The surface our binder covers is a mostly helical face of the bacterial ribonuclease VapC. Several leucines form a greasy patch there, with arginines along one side and aspartates toward one end. The binder is a 65-residue minibinder that lays its second helix across this face. Nothing we discuss has been measured at the bench: every structure and every outcome is computed.

Here is the target: MILDTNAVSALLAGQNGSLHRILDGADQHHLPLPVIAEYQYGLLRLPRPQRLQSLFRRLEADSIVLLPDRTTADVYATVRQELKTKGQPISENDVWIAALSRQFDLEVVSQDAHFDHVPRIRRISW

And here is the starting binder: SSSSSALEAALARLIAELEEAIAQAEETVEEAKQGGDLEEAEEDLGYLRVQEFLTKREYRRNRRQ

A model of the two together, with the target as the first chain:
């Protein structure tokens, strides 16, 4: 499973129940580099980020970090073109996340229904 | 391995400590509903619950060797 930024935020804020069951349903979680960047940027804006920073480091240690590679760039271009053709653009970071999801055949855990516009990926919401 | 067994025991001990701390934090939340700082109490409880979630996952991975 790939965790989108809103899934990371919900988990580390102490939301539980269905999110915990979804995450425990997979042996391995994946954190795309854009998700890490977005969450870390969010921490810089907090007055007392130390608890969330500590929890995020633990989540990162429990996960595989997905780094874009040369293949990811080709998949990104394809996904971006598909969405432009459909008139359904999504944010640049979400295009990178979707590209990694398609490249590695990993579901995206996210509350963002815009991922449903991307062909050949699957979203899990809670 | 003996280091894996020591890690398993340490994780089990940490989980037990987190369960006790969670029980205490749940009581603090209930007391805060009577006019304390509810937001802080719920934040503390949430923090402990996330720590337990991650620690239990680490424990399960360690037992699989």

We compare each mutant with the best design so far, which we call the incumbent.

## F53L and L54Q

F53L with L54Q on the target: a probable impairment, and a large one. In the starting design, the binder's F53 rests against target L11, H20, L23 and D24, while its L54 lies against target R58 and L59. The mutant cannot be placed reliably, so we have no new contacts to read. Shrinking one hydrophobic side chain and making its neighbor polar plausibly weakens the center of the interface, but we cannot divide the blame from this pair.

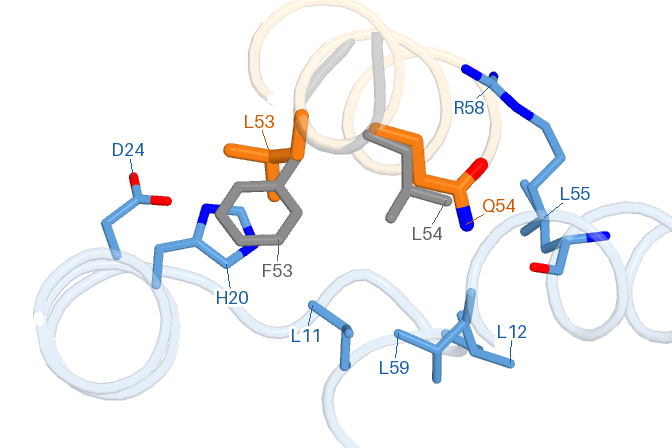
F53L and L54Q, overlaid on the earlier design's pose near target L11, H20, R58 and L59, with old side chains gray, new ones orange and target residues blue. Dashes in these pictures mark polar contacts in a single prediction; the text goes by what most predictions agree on, which may be fewer bonds.

## D44N and E58T

Given D44N and E58T, the mutant is expected to fall short of the incumbent in binding. The binder's D44 forms a salt bridge with target R51, and the neutral asparagine manages only a hydrogen bond. At binder position 58, a glancing contact with target R58 becomes an equally faint one with target D62. The lost charge pairing is the likelier cause, though the mutations come together.

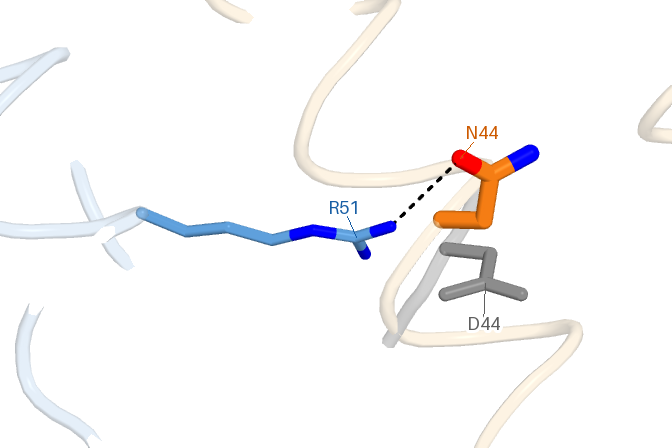
D44N beside target R51.

## T55S

With T55S, the binder is predicted to grip the target about as well as before. Threonine and serine both hydrogen-bond to target R58. They share a hydroxyl, so threonine's extra methyl group seems to add little. We keep the incumbent, as we do after any tie.

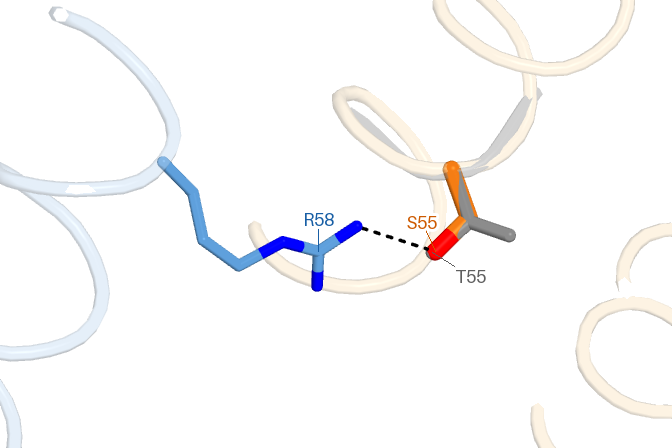
T55S beside target R58.

## G46L and R60M

Predicted binding, given G46L and R60M, stays level. The new leucine settles against target G14, which the glycine only grazed, while methionine gives up the salt bridge from binder R60 to target D24. Nearby, the binder's F53 leaves target D24, and its R57 trades packing on target H29 and a hydrogen bond to the backbone of target D27 for a hydrogen bond to H29. Gains and losses may cancel, or each may be small.

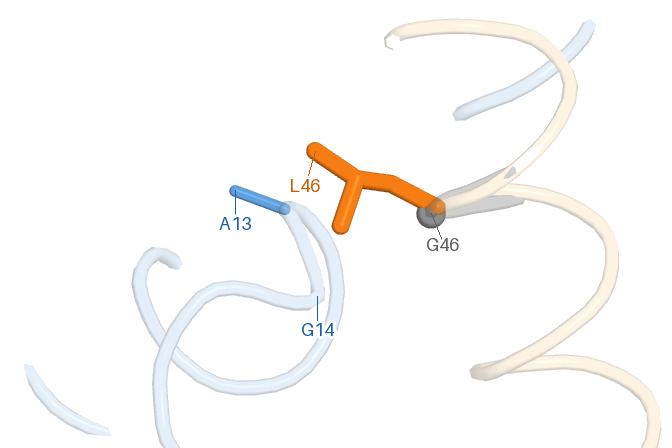
G46L near target A13 and G14.

## L7R and K56R

L7R with K56R is a probable improvement. Binder position 7 sits in the first helix and position 56 in the second, and neither keeps a lasting contact with the target, before or after. The contacts therefore do not explain the gain. An effect on the binder's own fold or overall charge is conceivable, but we cannot credit either arginine alone. Both are carried forward in the new incumbent.

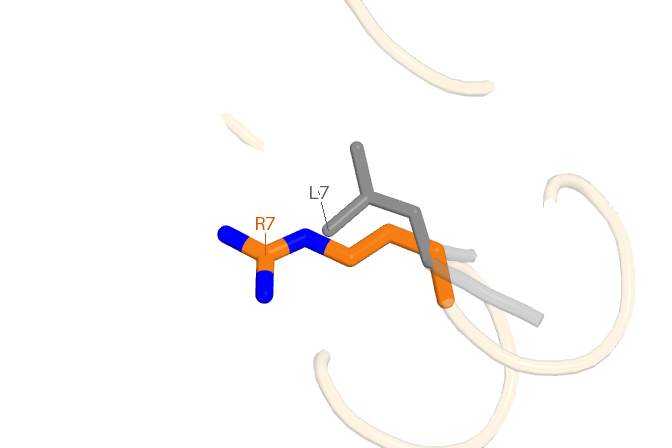
L7R, with no target residue near enough to be drawn.

## T55D

Given T55D, we expect the mutant to bind far less well than the incumbent. On paper it looks attractive, because the binder's hydrogen bond to target R58 becomes a salt bridge, so the contacts alone do not account for the loss. Perhaps a carboxylate is too costly to strip of water here, whereas the neutral hydroxyl of threonine or serine fits comfortably.

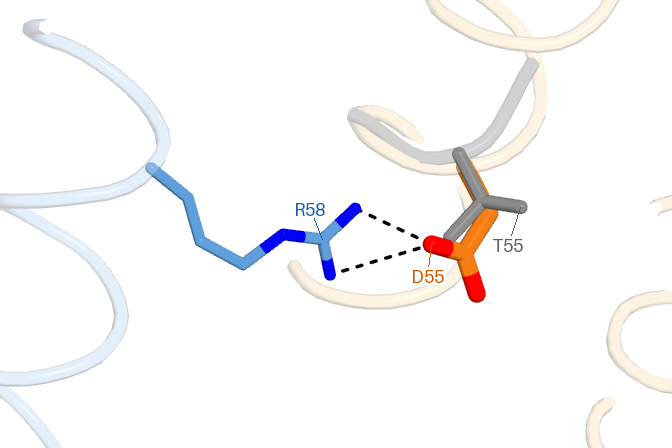
T55D beside target R58.

## R57D and R61W

With R57D and R61W, the modelled grip is far weaker. The incumbent's R57 forms salt bridges with target D24 and D62 and lies against target H29, while its R61 also pairs with D62. No trustworthy placement emerges for the mutant. We can infer that removing both positive charges, and setting a negative one among the target's aspartates, turns attraction into repulsion.

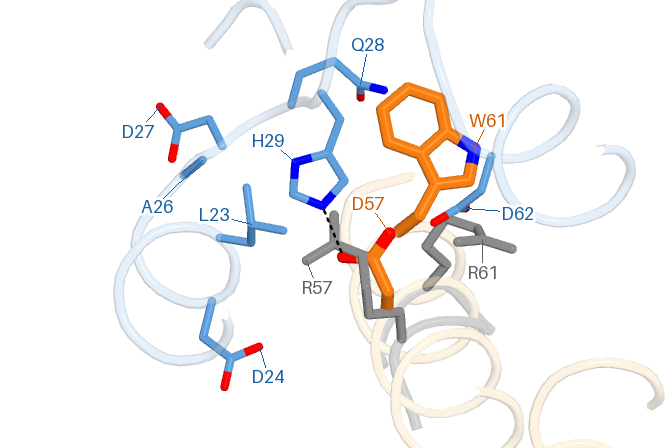
R57D and R61W near target D24, D27, H29 and D62.

## R49K and F53N

Under R49K and F53N, computed binding drops sharply. The binder's R49 only brushes target H20, and lysine makes no sustained contact. The bigger change is at binder position 53, where phenylalanine spans target L11, H20 and L23 but asparagine retains only H20. Losing the leucines is the natural suspect, although this pair cannot establish it.

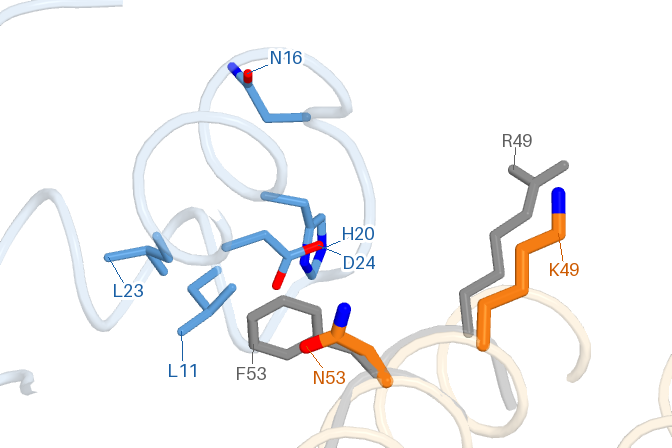
F53N and R49K near target L11, N16, H20 and L23.

## L54V

L54V on the target: probably a large impairment. The binder's leucine reaches target R58 and L59, while valine reaches only R58. A salt bridge appears between binder E58 and target R58 without rescuing the mutant. Valine is shorter and branches next to the backbone, so it may both underfill the site and sit less comfortably in the helix.

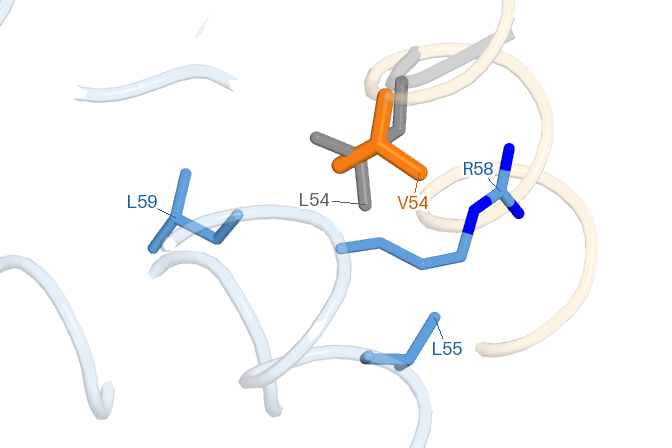
L54V near target L55, R58 and L59.

## L54Q

Given L54Q alone, the mutant is expected to roughly equal the incumbent. Like valine, glutamine loses target L59, stays against target R58 and comes with the salt bridge from binder E58. But it also hydrogen-bonds to the backbone of target L55, and binder R57 gains a bond to the backbone of target A26. So losing L59 cannot be the whole story for valine; glutamine's reach and polar tip may compensate. This also casts suspicion on F53L in our first mutant, though that mutation is not isolated.

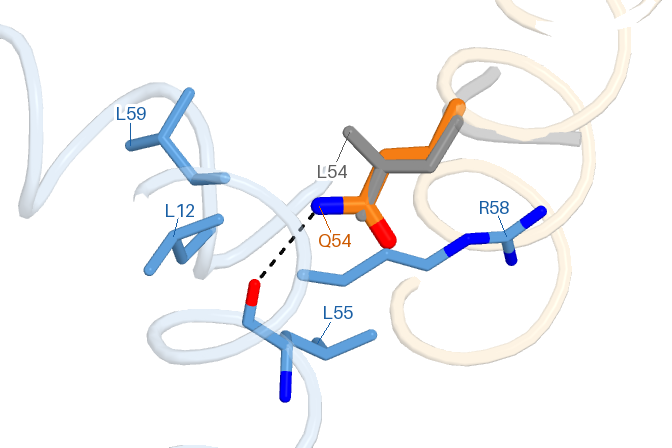
L54Q near target L12, L55, R58 and L59.

## F53N

With F53N by itself, the binder is predicted to hold the target far more weakly. Again asparagine keeps target H20 and loses target L11 and L23. Now we can assign the damage, since this mutation is enough without R49K. A small polar amide apparently cannot replace a broad aromatic ring over those leucines.

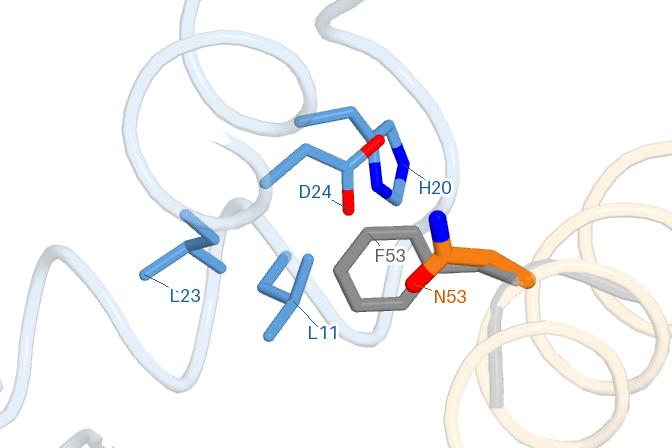
F53N near target L11, H20, L23 and D24.

## E43N and V50L

Modelled binding, given E43N and V50L, falls steeply. Binder position 43 only skims target R51 in either form. At binder position 50, leucine keeps valine's contacts with target L12 and L55 and adds target L11, while binder F53 loses L11. The binder's Q51 gains a backbone hydrogen bond to target R58, and its L54 reaches target D62. Those extra contacts do not pay off. The larger leucine may crowd the phenylalanine aside, though E43N could contribute.

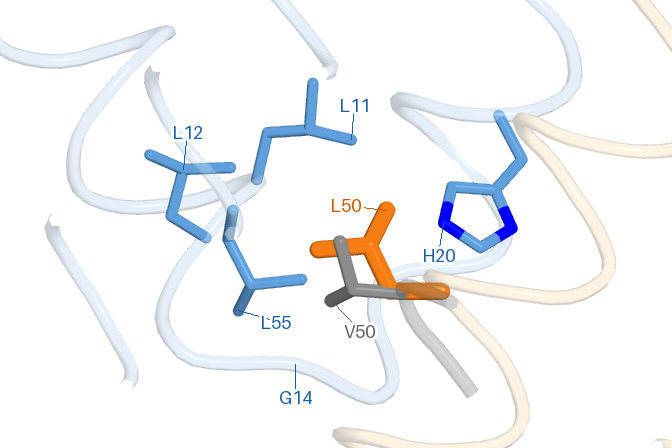
V50L near target L11, L12 and L55.

## S5E and R61A

S5E with R61A is probably a wash. Binder position 5, in the first helix, stays clear of the target either way. Alanine removes the salt bridge from binder R61 to target D62 at no evident cost, perhaps because binder R57 already serves that aspartate. That points toward R57D as the main trouble in the earlier pair, although a tryptophan at 61 could do harm of its own.

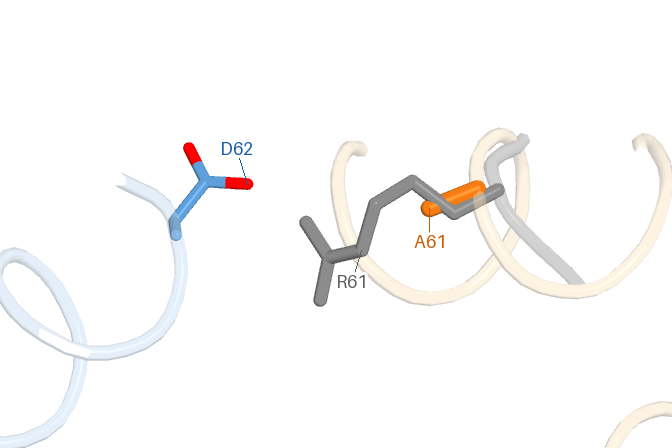
R61A beside target D62.

## D44W and L54W

Given D44W and L54W, the mutant is expected to fall well short of the incumbent. Tryptophan at binder position 44 lies against target R51 but forfeits the salt bridge, and binder E40 pairs with R51 instead. Tryptophan at 54 keeps target R58 and L59 and spreads onto L11 and D62. The binder's Q51 picks up target L55 and R58, but its F53 loses target L23. Bulk may again be disturbing the phenylalanine, though either tryptophan could be responsible.

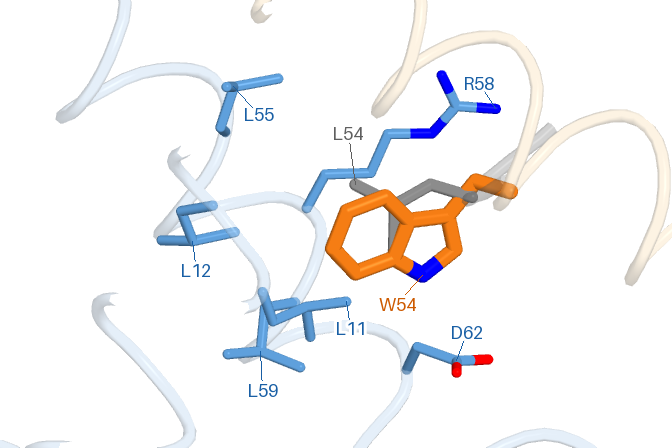
L54W near target L11, R58, L59 and D62.

## V50A

With V50A, the binder is predicted to grip the target better. Alanine still touches target L12 and L55, just as valine does, and binder L54 now reaches target L55 too. A smaller side chain may let the helix settle more snugly, and alanine also favors helical structure. That reading fits the poor showing of the mutant with leucine here. V50A joins L7R and K56R in the new incumbent.

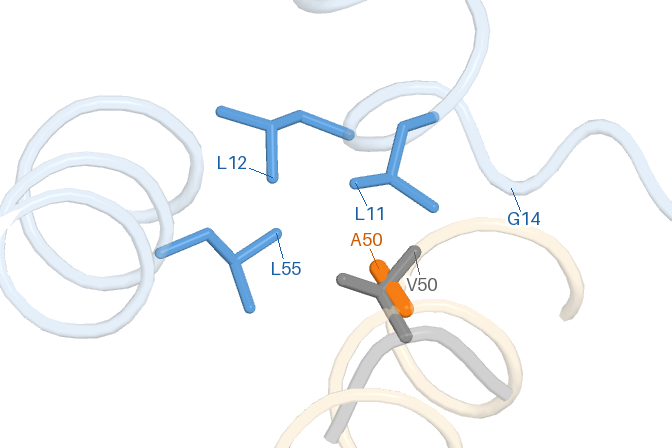
V50A near target L11, L12, G14 and L55.

## R49N

Expected binding, given R49N, holds steady. In this incumbent, the binder's R49 lies against target G14, in a loop. Asparagine preserves that contact and adds a hydrogen bond to the glycine's backbone. The bond brings no evident benefit, perhaps because it merely replaces one to water.

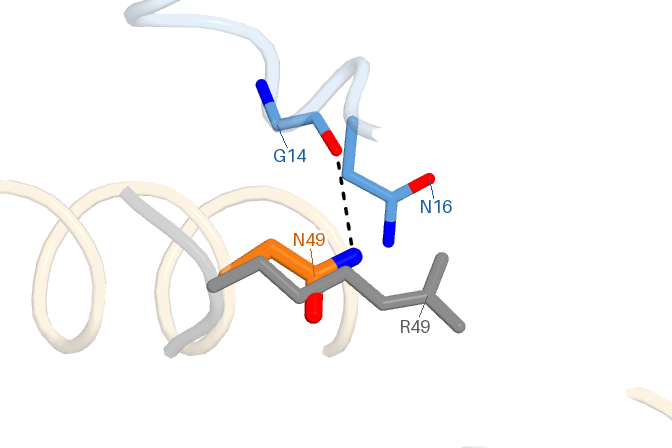
R49N near target G14 and N16.

## R60K

R60K on the target: probably no real change. The binder's R60 forms a salt bridge with target D24, whereas lysine keeps the charge but scarcely reaches the aspartate. Together with the earlier methionine mutant, this suggests that the bridge is dispensable, possibly because binder R57 also pairs with D24.

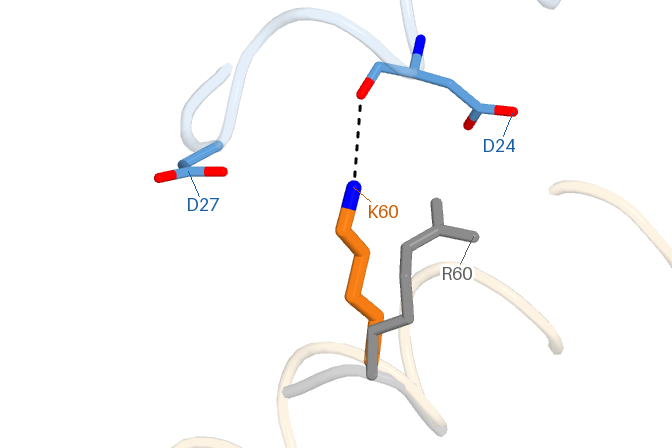
R60K near target D24 and D27.

## R49N and R64A

Given R49N and R64A, we expect the mutant to bind about as well as the incumbent. Asparagine again touches target G14 and hydrogen-bonds to its backbone, while alanine abandons the salt bridge from binder R64 to target D27. Since R49N alone makes no real difference, this bridge at the tip of the helix seems to contribute little.

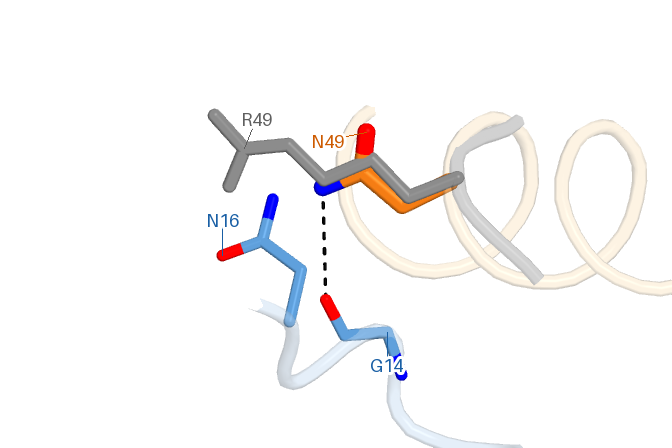
R49N, from the pair with R64A, near target G14 and N16.

## What this target wants

The best design carries L7R, K56R and V50A. It is predicted to bind far better than the starting design, and its interface is modelled with confidence.

Its sequence is: SSSSSAREAALARLIAELEEAIAQAEETVEEAKQGGDLEEAEEDLGYLRAQEFLTRREYRRNRRQ

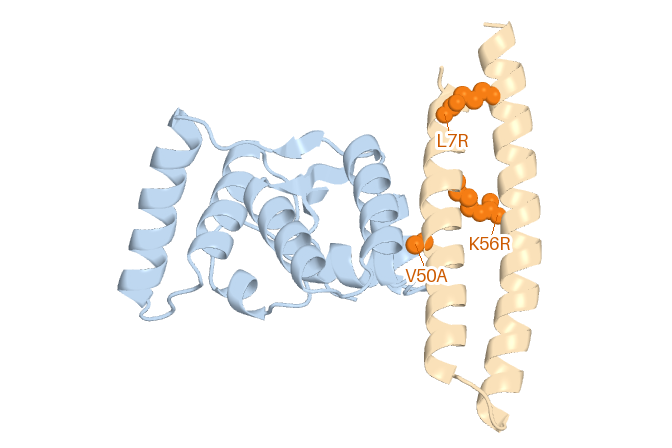
The whole final complex, with the target pale blue, the binder pale orange and the side chains that differ from the start as orange spheres.

The predictions favor a closely fitted center on the binder's second helix. Position 53 wants a large hydrophobic side chain, with phenylalanine covering target L11, H20 and L23. Position 50 does best with a small alanine against target L12 and L55. Position 54 suits the reach of leucine, or of glutamine, beside target L55 and R58. The binder's Y47 also rests on target R51 and L55, but its importance is untested.

Around that center, the predictions favor a neutral hydroxyl at binder position 55 for target R58. On evidence from paired mutations, they also favor aspartate at 44 for target R51, and arginine at 57 between target D24 and D62. The binder's arginines at 49, 60, 61 and 64 each look replaceable, while those at 7 and 56 are favored as a pair for reasons the contacts do not reveal.

They argue against asparagine at binder position 53, valine at 54 and aspartate at 55, and, less certainly, against negative charge at 57 or extra bulk at 50 and 54. On this surface, a side chain that fits is predicted to be worth more than one that simply touches more of the target.